Mutations in a minibinder directed at a YdhG-like domain-containing protein

The binder covers a surface of strands and loops on a YdhG-like domain-containing protein from Rhodobacterales, where aromatic side chains lie among lysines and an arginine.

Target sequence: MAISGVEQDAIIERLDGIIRQAVPEVETLPKYGGTLYTLRPSEKEGQFCGIFPYKDHVQIAFSNGTALEDPKRVLSGTGKFRRHINFSDLQAIPPETLAELIVDAVQYSRSQDAKLLKRDIGPAPHNGPLGRAKNAPF

Starting binder, 86 residues: SEAIEEFLEALERAAKRTYERALRELERSGSKDFEEVKELYETFRDEFKELLKEAEDEGEDEEEDIAQRAESSLRYFIRLVRRLLQ

Co-folded model of the target and the binder:
Amino acid sequence: MAISGVEQDAIIERLDGIIRQAVPEVETLPKYGGTLYTLRPSEKEGQFCGIFPYKDHVQIAFSNGTALEDPKRVLSGTGKFRRHINFSDLQAIPPETLAELIVDAVQYSRSQDAKLLKRDIGPAPHNGPLGRAKNAPF
Amino acid sequence: SEAIEEFLEALERAAKRTYERALRELERSGSKDFEEVKELYETFRDEFKELLKEAEDEGEDEEEDIAQRAESSLRYFIRLVRRLLQ
């Protein structure tokens, strides 16, 4: 069932607030009819999540969702990188769980930024948690 | 995989029809908004290319998410173009 524009706006505002509280320095880019949240707008690696207002729900998606700890198993998706959560009810948003996922996503993104800035030192040649760096970006 | 690519191409054709109609209407009215419509269409085209590449690279399990983002991209483009034509 489609949700009203008022319901969409409420969910978007709540999710945006959770993100901005966790990441006060965050920047945004419009994309796909929604909003991408990024630490570095000129680099795809800076993009850590997005909010997309679809007809039946508002989606929050994590660009590197497969790298996040998800102990409460709230993330959906089966792709190589992207995971998401869909909301059609403002009251269903779990603010503490989302804040934890957002902090983890930001820490992952910052660890990629630090490696990019220090890559002349280079990581050890091994397949660590960063082993998907050879895949094409979004 | 083949179905998602056909879906995306259908959305691209719809965007192109909207774009071409908008250009004709702006020419007829004497409006100078051609550059804005062109920029909106270029943004849609860039997003379309990214989604098509994802459809080629990701497994079929991501196709619903790709389709939803593509539809959202098209609806946003159409909405902004309609606003410029008023």

Initially, binder helix 2 meets target K31 and Y32, while helix 3 runs across target Y32, G33, Y54, G79 and R82. All structures and effects described here are computed, and none is confirmed by experiment. Each round mutates the working design, the best binder so far.

Round 1. In terms of predicted binding, D65F/R69K is a step backward from the starting design. In helix 3, F65 rests against target R82 and H84 but cannot form the aspartate's salt bridge to R82. K69 still places a positive charge near that arginine, so the pair probably removes an attraction while keeping a repulsion.

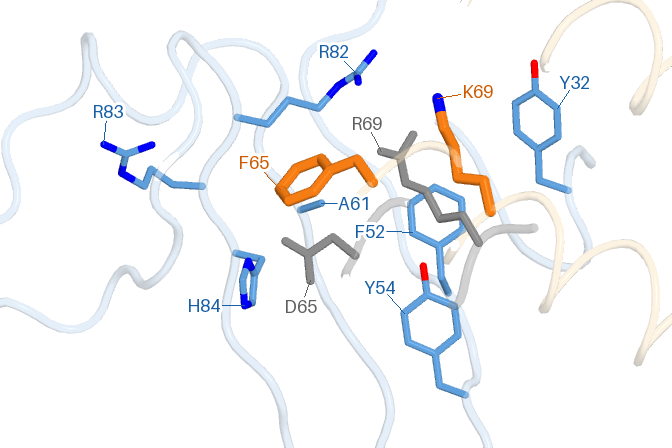
D65F/R69K near target Y32, R82 and H84, with old side chains gray, new ones orange and target residues blue. The close-ups each come from a single predicted structure, whose polar contacts are dashed; a bond that most other predictions lack is treated as absent in the text.

Round 2. For E62L/D65H, the computed effect on binding is unfavorable. L62 leaves target G79 and only grazes R82, while H65 touches target R82 without the former salt bridge. Removing acids from helix 3 plausibly suits this basic patch poorly.

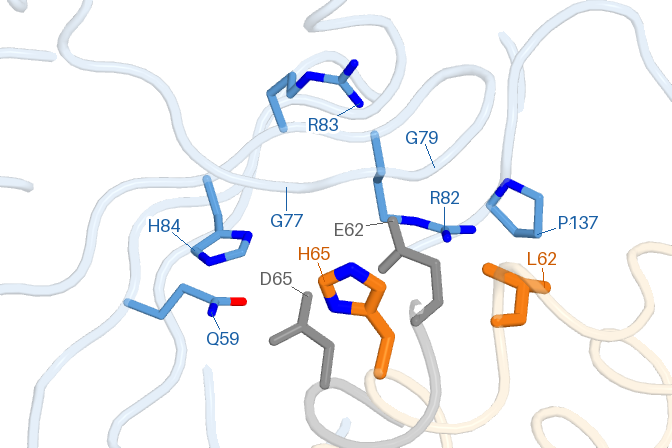
E62L/D65H near target G79, R82 and H84.

Round 3. R69L/S72N is likely an improvement. L69 lies against target Y32 and F52, replacing a charge that crowded target R82 with a hydrophobic group suited to aromatic rings. N72 keeps the serine's contact with target Y54 and hydrogen bond to the Y32 backbone, and adds a bond to the G33 backbone. Either mutation may be responsible, and both enter the working design.

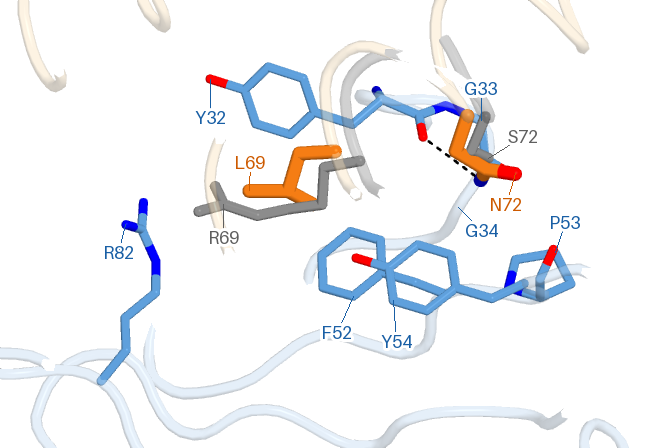
R69L/S72N near target Y32, G33, F52, Y54 and R82.

Round 4. In modelled binding, N72M/Y76I is a large step backward. M72 contacts target F52 and Y54, but its side chain cannot replace the amide's hydrogen bonds to the target backbone. I76 stays against target G33. The pose shifts, and binder E62 loses its bonds to target K80 and R82.

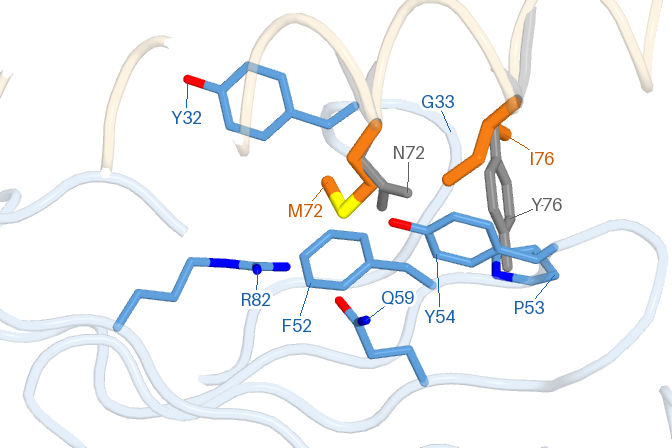
N72M/Y76I near target Y32, G33, F52 and Y54, with the old binder laid onto the new pose.

Round 5. The prediction for E50M/L69Y is strongly unfavorable. In helix 2, M50 gives up a salt bridge to target K31 and a hydrogen bond to Y32. Y69 keeps the aromatic contacts and hydrogen-bonds to target R82, but binder E62 and N72 each lose a bond to the target backbone, possibly because the larger ring disturbs the seating of helix 3.

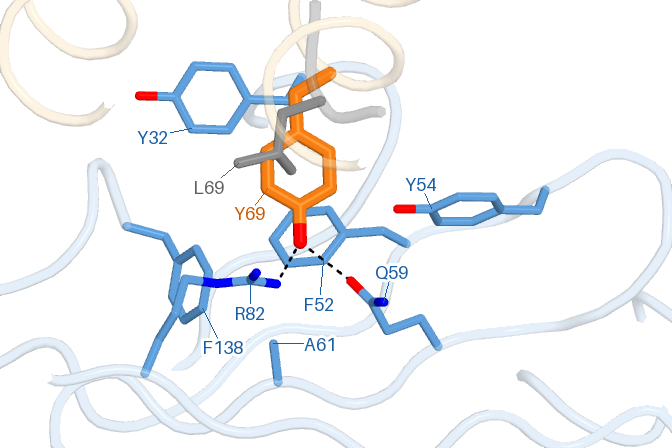
L69Y near target Y32, F52 and R82.

Round 6. E50D/Q68D is likely an improvement. The shorter D50 drops the hydrogen bond to target Y32 but pairs with both K31 and K44. D68 remains against target Y54, adding negative charge opposite a basic surface. Binder D61 and E62 also gain bonds to the backbone of target K80 and F81, respectively. Both mutations are carried forward, their separate contributions unresolved.

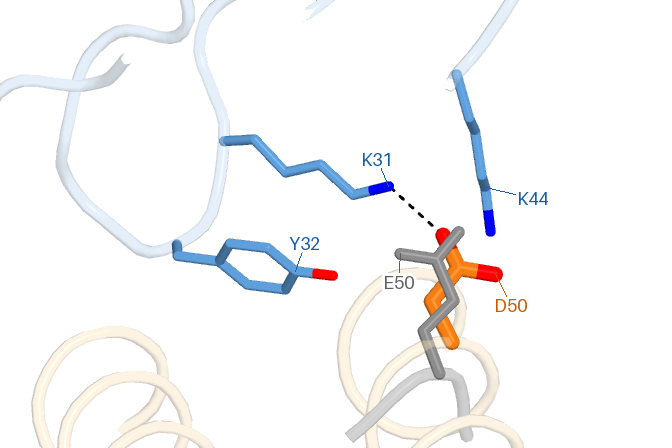
E50D near target K31, Y32 and K44.

Round 7. In predicted binding, E47K/E58D falls far behind the working design. The complex can no longer be placed reliably, so its contacts are unknown. Binder E47 had lain against target K31 and Y32 and bonded to the Y32 backbone, whereas E58 only brushed target F81. Charge reversal beside K31 is the more plausible cause.

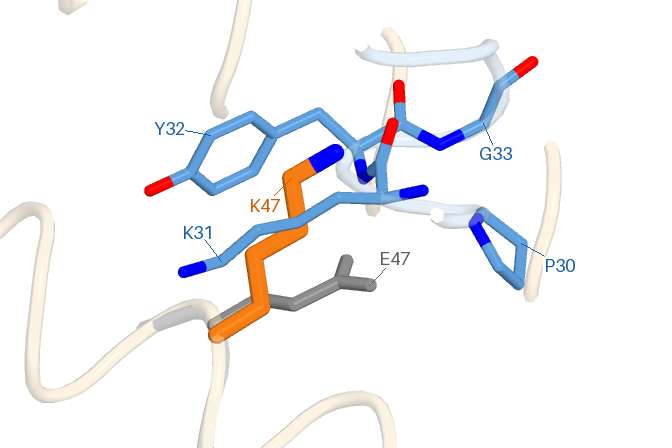
E47K near target K31 and Y32, with the variant laid onto the earlier design's pose.

Round 8. For E64L/Y76S, the computed call is unfavorable. Leucine cannot keep the hydrogen bond from binder E64 to target T78 and finds no stable partner. The small S76 scarcely reaches target G33, which the tyrosine covered. Binder D61 also loses its backbone bond to target K80.

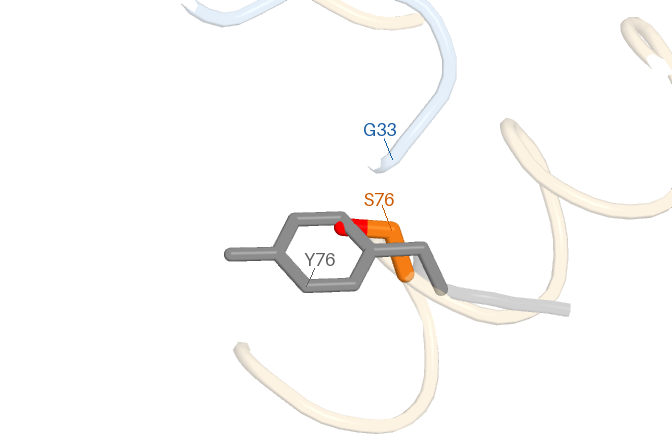
Y76S near target G33.

Round 9. D65Q/Y76Q is likely a setback. Q65 trades contact with target R82 for a hydrogen bond to target Q59, while Q76 still meets target G33. Hydrogen bonds from binder D61, E64 and R75 to the target disappear, which may outweigh the new one.

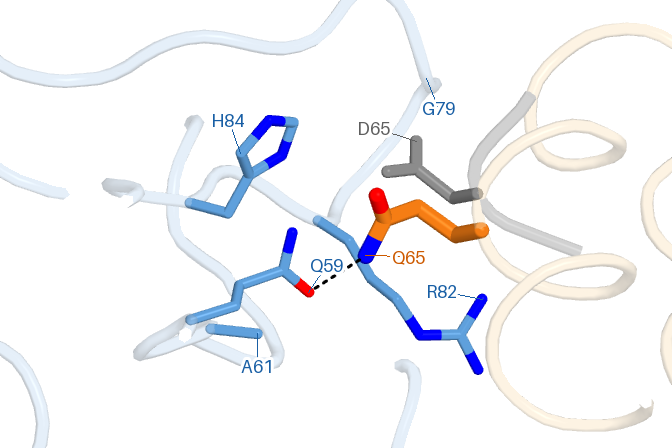
D65Q near target Q59 and R82.

Round 10. In modelled binding, E47F/E62I is a major step backward. No dependable arrangement of the complex emerges. Binder E47 had bonded to the backbone of target Y32, and E62 to the backbone of target K80 and F81 and the charged end of R82. Hydrophobic side chains can reproduce none of these bonds.

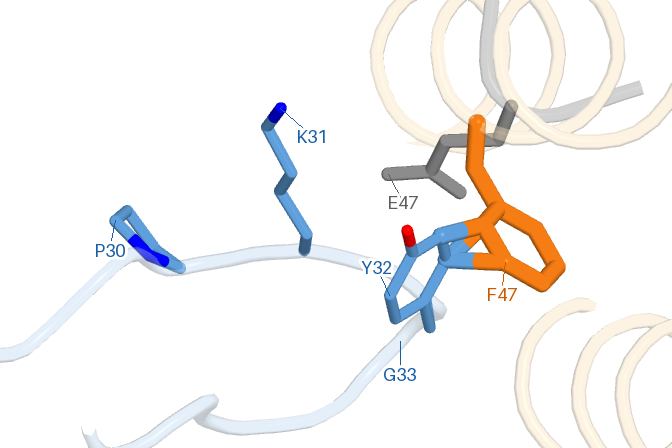
E47F near target K31 and Y32.

Round 11. The predicted effect of L51V/L69I is strongly unfavorable. Both residues still touch target Y32, but I69 no longer reaches target F52, and binder D61 loses its backbone bond to target K80. Side chains branched near the backbone may fit less well and favor helices less than leucine, though the contacts only partly explain so large a drop.

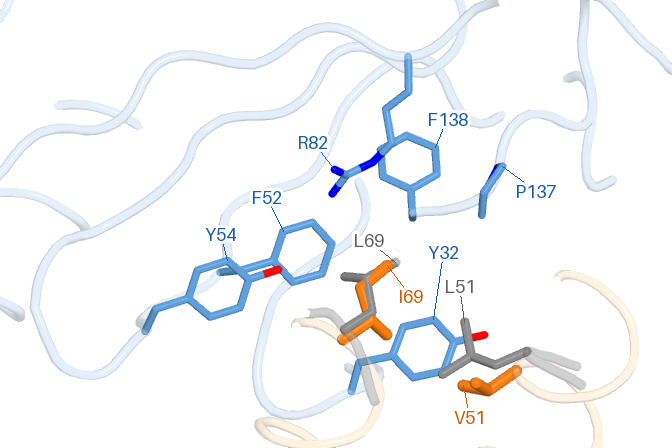
L51V/L69I near target Y32 and F52.

Round 12. E54Q/D68V is likely a severe setback. Binder Q54, in helix 2, loses the glutamate's salt bridge to target R82 and instead meets the target's terminal A136, P137 and F138. V68 stays against target Y54. Binder D61 and E62 release the target K80 backbone, suggesting that the lost acids help position the binder.

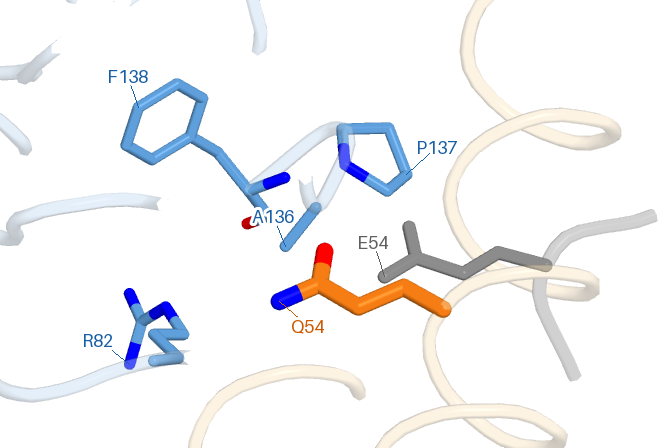
E54Q near target R82, A136, P137 and F138.

Round 13. In computed binding, L69R/N72G is a large step backward. R69 retains contact with target Y32 and F52 but returns a positive charge beside target R82, and the salt bridge to R82 passes from binder E54 to D65. G72 forfeits the hydrogen bond to target Y32 and the contact with Y54, and may also loosen helix 3.

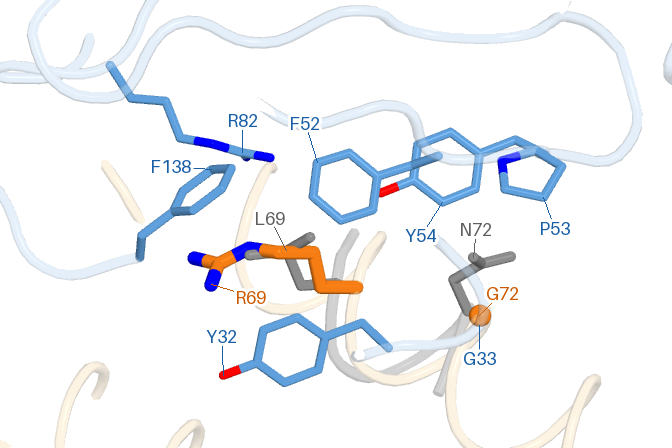
L69R/N72G near target Y32, F52, Y54 and R82.

Round 14. For E64L/D68Q, the prediction is unfavorable. L64 again loses the hydrogen bond to target T78, while Q68 touches target Y54 as the aspartate did. The backbone bond between binder D61 and target K80 also breaks. Both variants carrying E64L decline, which implicates that mutation without isolating it.

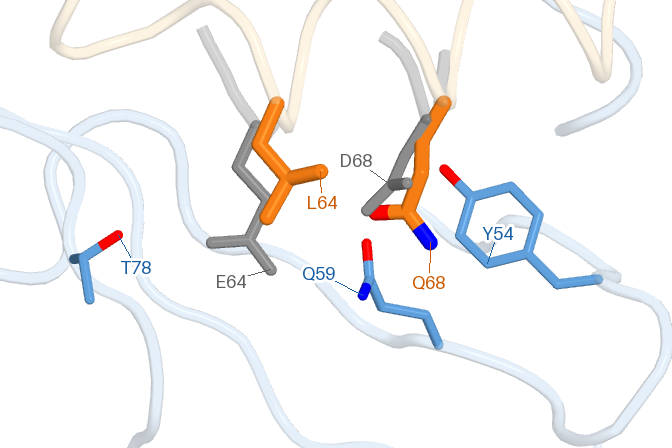
E64L/D68Q near target Y54 and T78.

Round 15. D50M/S73G is likely a major setback. M50 abandons the salt bridges to target K31 and K44, and G73 retains only a faint contact with target Y32. As in round 5, methionine at binder position 50 accompanies a steep decline, consistent with a preference for an acid there.

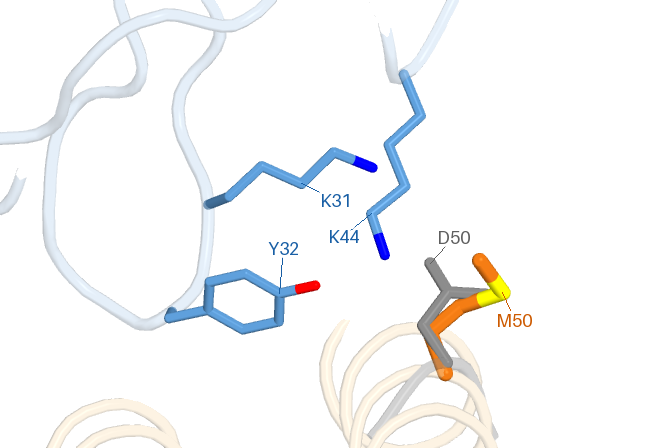
D50M near target K31, Y32 and K44.

Round 16. In predicted binding, E62Y/S73M is a step backward. Y62 hydrogen-bonds to target R82 but surrenders the salt bridge and the bonds to the backbone of target K80 and F81. M73 keeps the serine's contact with target Y32. A phenol appears to substitute only partly for the carboxylate.

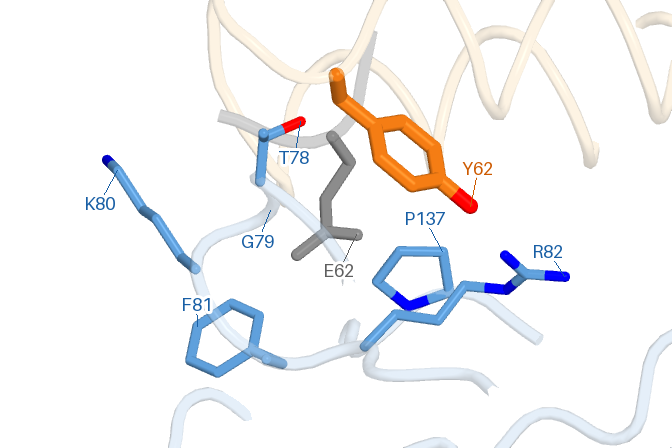
E62Y near target G79, K80, F81 and R82.

Round 17. The computed call on D50E/N72G is strongly unfavorable. E50 regains its hydrogen bond to target Y32 and keeps K31, but loses K44. G72 cannot make the asparagine's bond to the target Y32 backbone, and binder D68 leaves target Y54. Since E50 was present in an earlier working design and N72G also featured in round 13, the glycine is the stronger suspect.

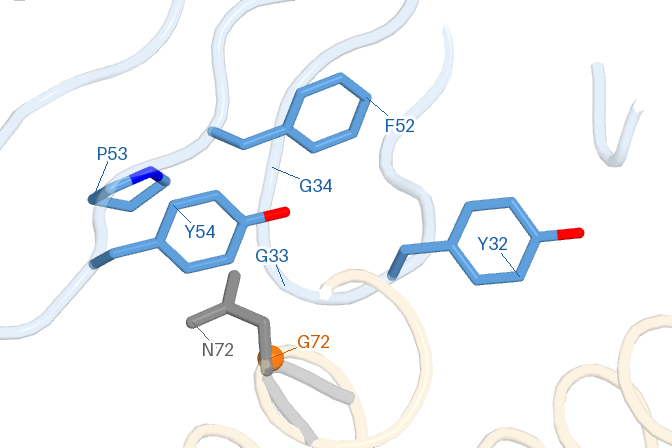
N72G near target Y32, G33 and Y54.

The best design overall is that of round 6, carrying E50D/Q68D/R69L/S72N. It is predicted to bind far better than the starting design, through a confidently modelled interface.

Final sequence: SEAIEEFLEALERAAKRTYERALRELERSGSKDFEEVKELYETFRDEFKDLLKEAEDEGEDEEEDIADLAENSLRYFIRLVRRLLQ

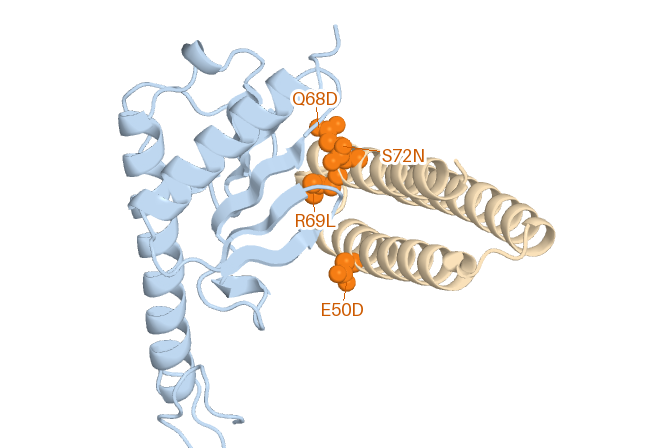
The final complex, with the target pale blue, the binder pale orange and side chains that differ from the start as orange spheres.

Because mutations were paired, preferences at individual positions are inferences. The predictions favor a compact hydrophobic center around target Y32: binder L51 and S73 against the tyrosine, and L69 spanning Y32 and F52. Binder E47 and N72 supply polar groups for the Y32 backbone, while Y76 covers target G33 and R75 bonds to the target P53 backbone.

Around this center, the predictions favor acids. Binder D50 pairs with target K31 and K44, E54 and E62 pair with target R82, and D65 lies alongside that arginine. Binder D61, E62 and E64 hold the target loop from T78 to R82, and D68 rests against target Y54. The models disfavor positive charge at binder positions 47 and 69, neutral replacements for these acids, glycine at 72 or 73, methionine at 72, and the exchange of the central leucines for differently shaped side chains.